Interviewer: The target is a CBS domain-containing protein from Sulfolobales, with this sequence: MKAVKNYMSSPVFQVEANTSIQEVCKLMMERGVGSVIVTENGEPKGIFTDRDAVRAFSMGLNPTDEVRLASTMGNLITVDEDTDVFVAIDIMTKNKIRHLPVKDKEGKIIGMFAITDISKALHDVFP

The starting minibinder is: MFFSESAEEEFFELMREALRLFRLIRRLAASDSPGARRLRRRLERELRRVVRRAQRALERILQ

Co-folded model of the target and the binder:
Amino acid sequence: MKAVKNYMSSPVFQVEANTSIQEVCKLMMERGVGSVIVTENGEPKGIFTDRDAVRAFSMGLNPTDEVRLASTMGNLITVDEDTDVFVAIDIMTKNKIRHLPVKDKEGKIIGMFAITDISKALHDVFP
Amino acid sequence: MFFSESAEEEFFELMREALRLFRLIRRLAASDSPGARRLRRRLERELRRVVRRAQRALERILQ
């Protein structure tokens, strides 16, 4: 079985775009996750990662600033849960992205296929 | 920060090559000629080397 859902991380946490950077980082530390989905009025609009947190600090953003200021906002590149993991890797490679949200059949984000998940998938795809 | 932009660039370049090799190997699988089998085995060895290099680059990216 080579579907992306077999390699992804779950659950995915979501935070509103006006949540402070500090609060989001605290959540990420408490839950042991490297990324969260950033929502506007409950709708997924962006991603905030541990790399974004480091960049925000280096840029001098305040911990009380809204997380959207440090996030990649806009149209998310996503895949369906049944997407072949080979296709998912190709998408990430072409777009040079580190995190790929995974949707169920109803369009709900149910997981994250991250660059850290590629290692296991490589062994299965390229035996 | 311990992430290297060069390691990330190397990873994605190696993944592009791996995907190219994989597609080529699959096209060759349709032929059973001795020449096609030899070429396929050579490409499979190269694919394994490229994937190992990609995994090492990935390890340098990861914390």

Designer: All structures and changes in binding here are computed predictions, not measurements.

Interviewer: The first trial makes the binder substitutions M1R, F12K and L47I. How does it fare?

Designer: It ranks lower than the start. Originally, the binder's loop residue M1 grazes target R51, F12 in helix 1 lies against target T93 and K96, and L47 in helix 2 meets target F126. Lysine at 12 might repel K96, but the variant cannot be placed reliably, and no single substitution can be blamed.

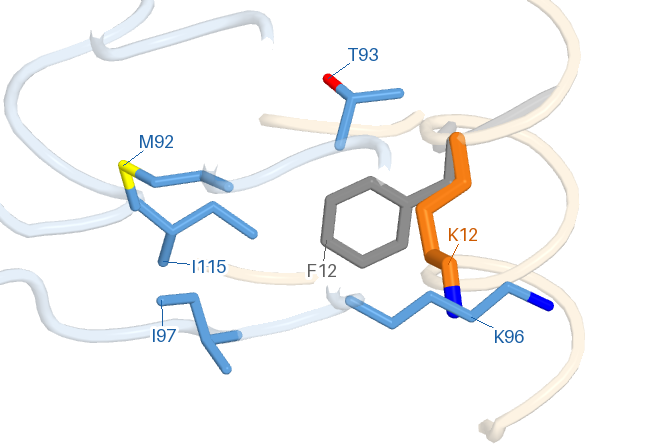
F12K, overlaid on the earlier design's pose near target T93 and K96, with the old side chain gray, the new one orange and target residues blue. These views use one predicted model apiece and draw its polar contacts as dashes; a bond that most other predictions lack is treated as absent in the text.

Interviewer: What about F3M, L19H and L62Y?

Designer: Predicted affinity decreases. Before the change, binder F3 rests on target R51, L19 on target F86 and D90, and L62 on target T116. The more polar histidine may suit F86 less well than leucine, though the new contacts are uncertain.

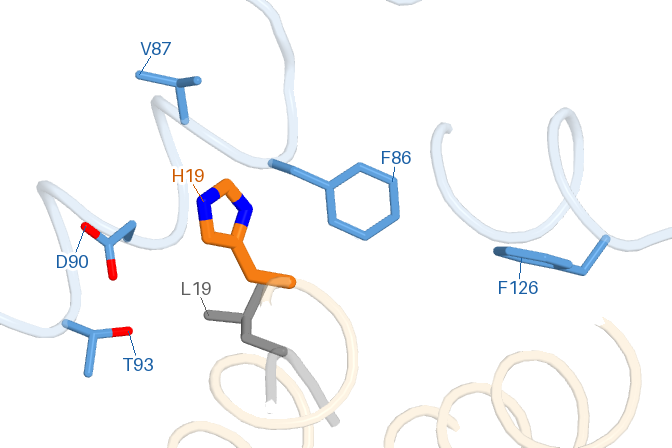
L19H, with target F86, D90 and T93.

Interviewer: And M15W, A18W and Q55Y?

Designer: That is expected to be a far weaker binder. In the starting binder, M15 touches target L122, A18 has no regular partner, and Q55 brushes target L122 and H123. Three large aromatic side chains could crowd the interface, but there is no dependable binding arrangement to confirm it.

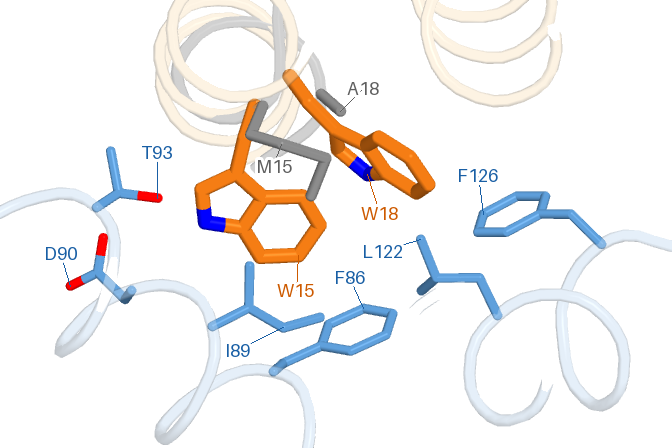
M15W and A18W, with target F86, I89, L122 and F126.

Interviewer: How do F3L, R23E and L47V do?

Designer: They rank lower. Binder F3 and L47, which meet target R51 and F126 respectively, both become smaller, while position 23 reverses its charge. Lost packing is plausible, but the variant's placement is unresolved.

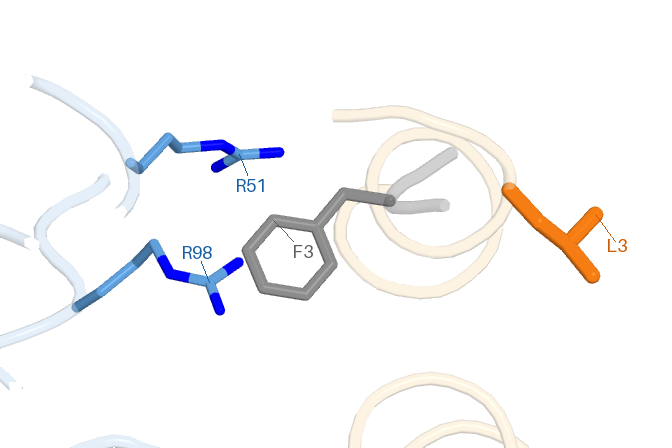
F3L, with target R51 and R98.

Interviewer: What does F22R do alone?

Designer: Predicted affinity is about unchanged, so the start remains the working design. This helix 1 side chain shifts from target F126 to F86. Elsewhere, binder Q55 gains target L122, and binder F3 leaves target R51. Arginine can lie along an aromatic ring, so the gains may offset the losses.

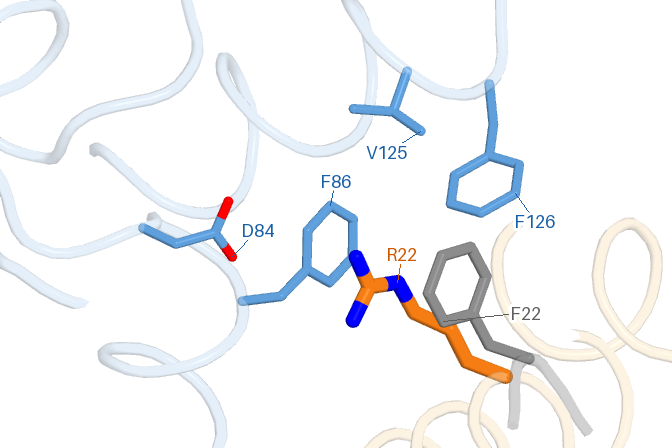
F22R, with target D84, F86 and F126.

Interviewer: What happens with E8Y, R23M and I61L?

Designer: The variant ranks lower. Binder E8 starts with salt bridges to target R51 and R98, which neutral tyrosine cannot make. Binder R23 has no consistent contact, and I61 only skims target R98 and I115. I suspect the lost charge, though the substitutions come together and the new geometry is unclear.

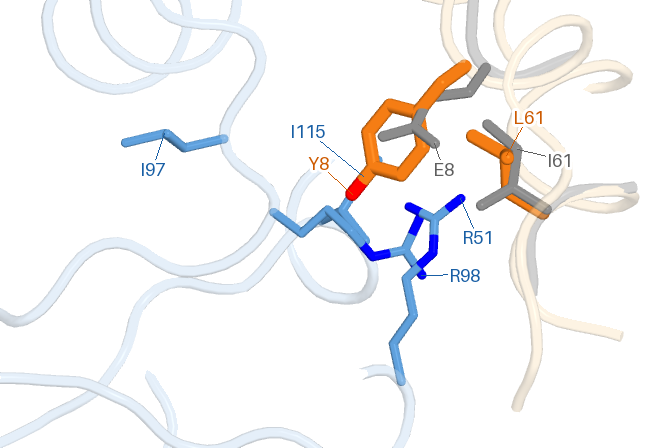
E8Y and I61L, overlaid on the earlier design's pose near target R51, R98 and I115.

Interviewer: And E8S by itself?

Designer: Predicted affinity decreases, this time from position 8 alone. Where the variant sits is uncertain, but serine cannot form salt bridges with the target's arginines either. Since small and large neutral replacements both appear in lower-ranking designs, the negative charge probably matters.

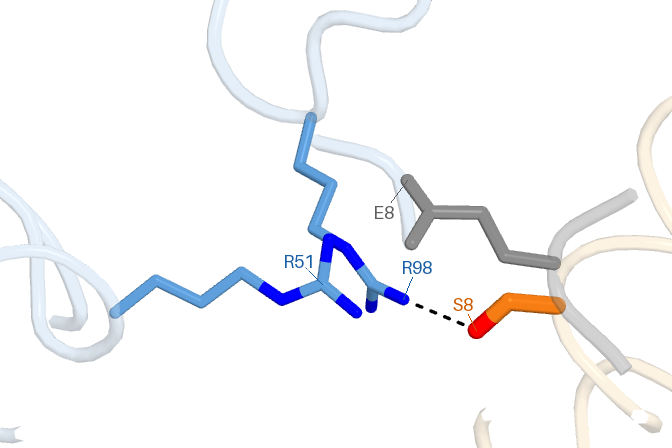
E8S, with target R51 and R98.

Interviewer: How does F12W compare?

Designer: It ranks higher and becomes the working design. Phenylalanine touches target T93 and K96, while tryptophan keeps those and reaches M92, I97, I115 and I118. Its larger ring system seems to cover this mostly hydrophobic patch more fully. Binder L19 also picks up target T93, while binder F3 loses target R51.

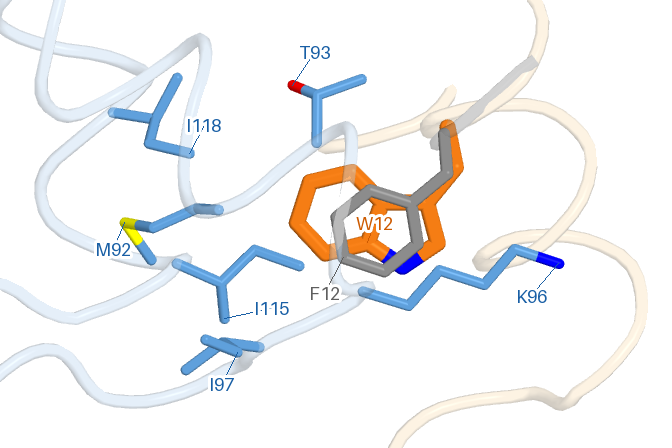
F12W, with target M92, T93, K96, I97, I115 and I118.

Interviewer: What comes of adding S6R?

Designer: The ranking is essentially level, and the substitution is not kept. Neither serine nor arginine at this early helix 1 position engages the target consistently, which may explain the tolerance.

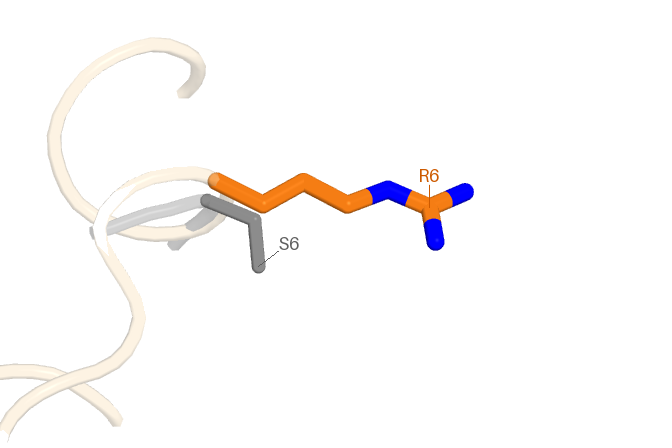
S6R, with no target residue near enough to be drawn.

Interviewer: What about F22I, R23F and Q55I?

Designer: Predicted affinity increases greatly, and all three join F12W in the working design. Binder I22 keeps the contacts with target F86 and F126 that F22 makes in the F12W design. There, binder R23 forms a salt bridge with target D90 but sits near the positive K94. Phenylalanine instead lies against target F86, V87 and D90. In helix 2, binder I55 retains glutamine's contact with target L122 and adds H123. Binder R26 also gains a salt bridge to target D84. Broader nonpolar contact and less repulsion could both help, but the credit belongs to the set.

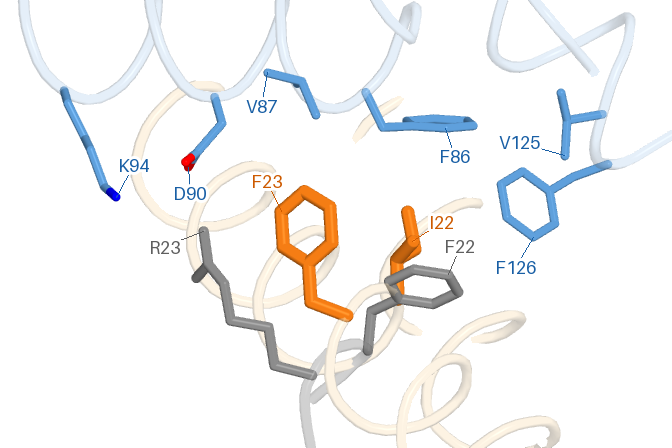
R23F and F22I, with target F86, V87, D90, K94 and F126.

Interviewer: How does R26Q turn out?

Designer: It is expected to be a weaker binder, so R26 stays. Glutamine loses the salt bridge to target D84 and finds no lasting replacement, while binder F23 loses target V87. The charge pair may help hold this part of helix 1 in place.

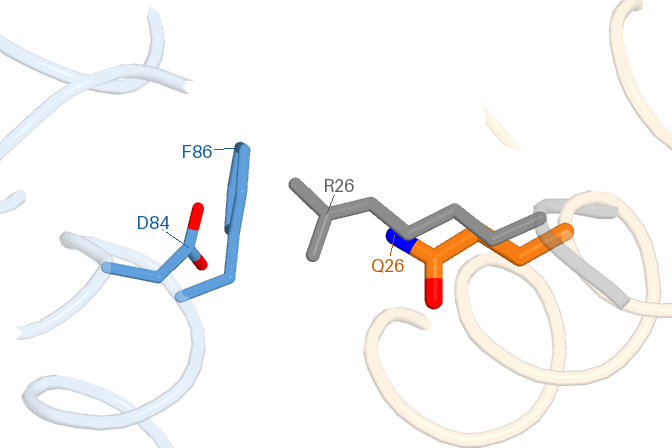
R26Q, with target D84 and F86.

Interviewer: And L19N, R26Q and V51I together?

Designer: They rank far lower. Binder L19 contacts target F86, I89 and D90, whereas asparagine keeps only D90, adding a hydrogen bond to it. The bridge to target D84 disappears, and binder position 51 keeps target F126 but loses L122. Binder F23 also comes away from target F86, V87 and D90. The hydrogen bond apparently cannot make up for those losses.

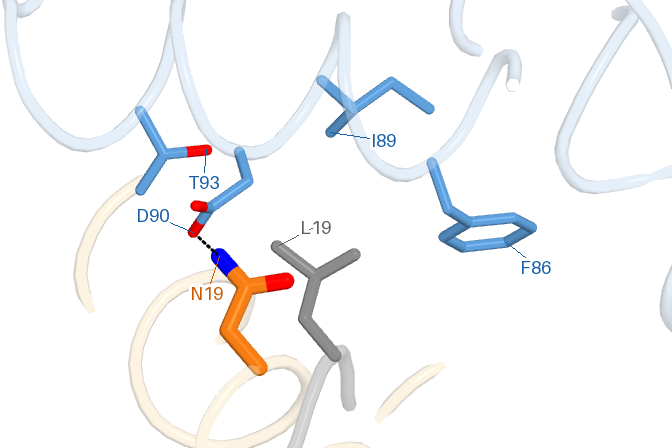
L19N, with target F86, I89, D90 and T93.

Interviewer: What is the result of R16A, L19N and E46R?

Designer: Predicted affinity decreases. Binder position 16 just brushes target T93 with either side chain, and position 46 has no stable partner before or after. Binder N19 again gives up target F86 and I89, making it the likeliest cause, although this trial does not isolate it.

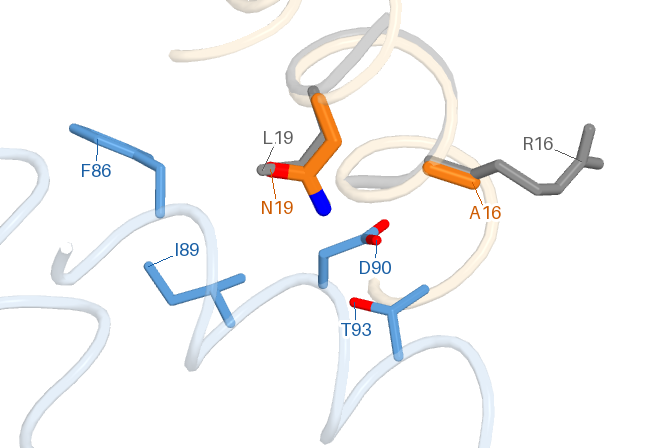
L19N and R16A, with target F86, I89, D90 and T93.

Interviewer: Where do R16H, I22M and V51F rank?

Designer: Far lower than the working design. Binder H16 stays marginal beside target T93, and M22 keeps target F86 but loses F126. Binder F51 touches target L122 and F126 as valine does, yet F23 loses target F86, V87 and D90. The bulk at 51 might displace the neighbouring helix, but the change at 22 could also be responsible.

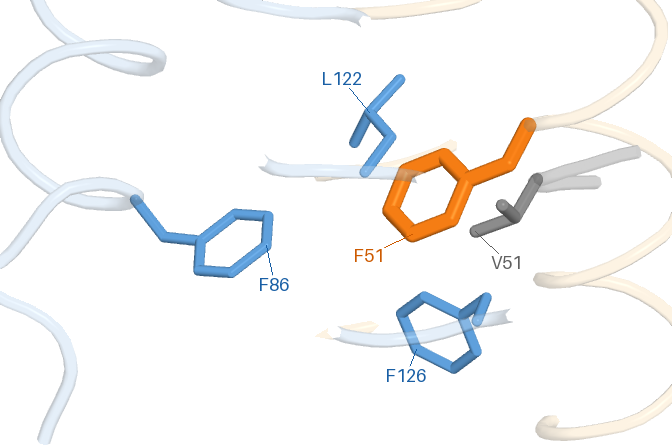
V51F, with target F86, L122 and F126.

Interviewer: What does L19N do alone?

Designer: A weaker binder is expected. Asparagine retains target D90 but loses F86 and I89, and binder F23 slips off target F86. A short polar side chain seems a poor match for that hydrophobic surface, which fits the earlier combinations containing it.

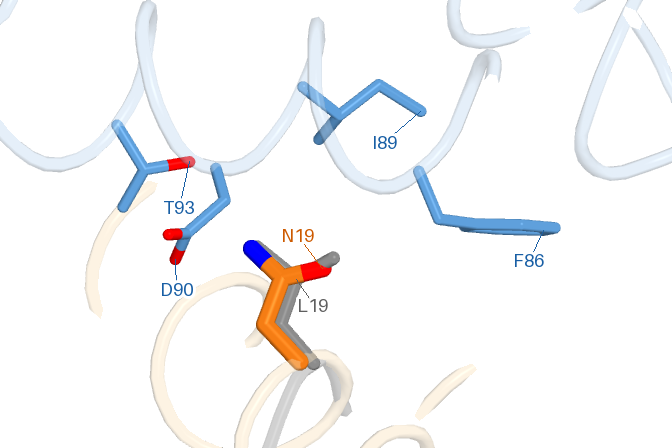
L19N, beside target F86, I89 and D90.

Interviewer: And V51I alone?

Designer: Predicted affinity holds about steady, and valine stays. Isoleucine keeps target F126 and loses L122 at no evident cost. This suggests that the large drop in its earlier combination comes mainly from L19N and R26Q, each of which ranks lower alone.

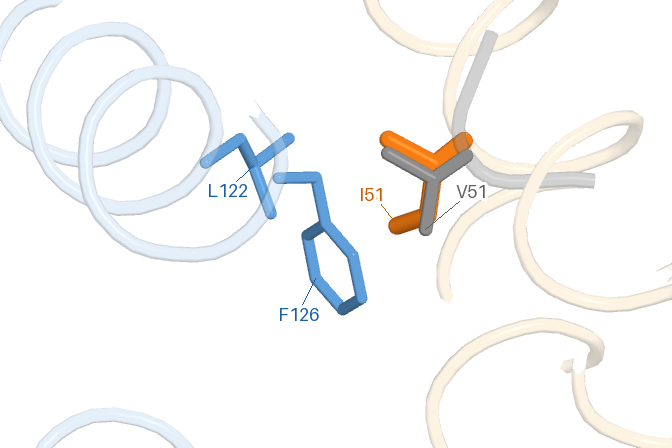
V51I, with target L122 and F126.

Interviewer: How about L19M?

Designer: It ranks about the same, so leucine stays. Methionine keeps target I89 and D90 but loses F86. Meanwhile, binder M15 gains target T93 and I118, and binder R26 gains target F86, perhaps compensating. Position 19 appears to accept another nonpolar side chain more readily than a polar one.

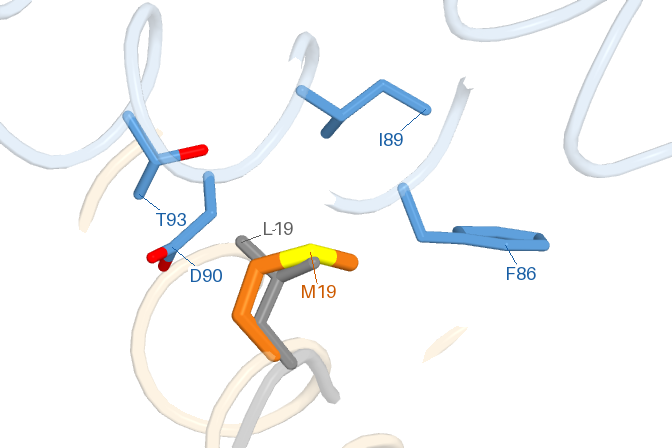
L19M, with target F86, I89, D90 and T93.

Interviewer: Which design is best overall?

Designer: The one carrying F12W, F22I, R23F and Q55I. It ranks far higher than the start, and its interface is predicted with confidence. Its sequence is: MFFSESAEEEFWELMREALRLIFLIRRLAASDSPGARRLRRRLERELRRVVRRAIRALERILQ

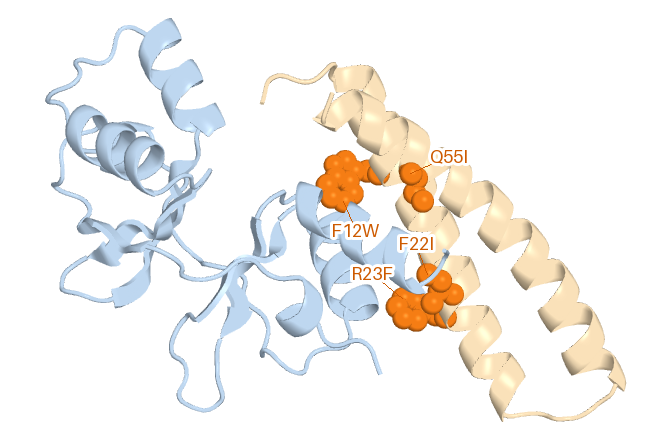
The whole final complex, with the target pale blue, the binder pale orange and side chains that differ from the start as orange spheres.

Interviewer: What does this target want from a binder?

Designer: The predictions favor a broad hydrophobic face with a complementary charge toward each end of helix 1. Binder E8 pairs with target R51 and R98, and binder R26 with target D84. Between them, tryptophan at 12 covers target M92, T93, I115 and I118, while leucine or methionine at 19 meets target I89 and D90.

Binder I22, F23 and I55 are favored as a group, with I22 against target F86 and F126, F23 against F86, V87 and D90, and I55 against L122 and H123. Valine or isoleucine serves at binder position 51, beside target F126. The binder's F11, M15, L47, L58 and L62 extend the nonpolar face, though no trial isolates their roles.

The predictions argue against neutralizing binder position 8 or 26, or putting a short polar residue at 19. More tentatively, since the evidence comes from combinations, they disfavor lysine at 12 and bulky aromatics at 15, 18, 51 and 55.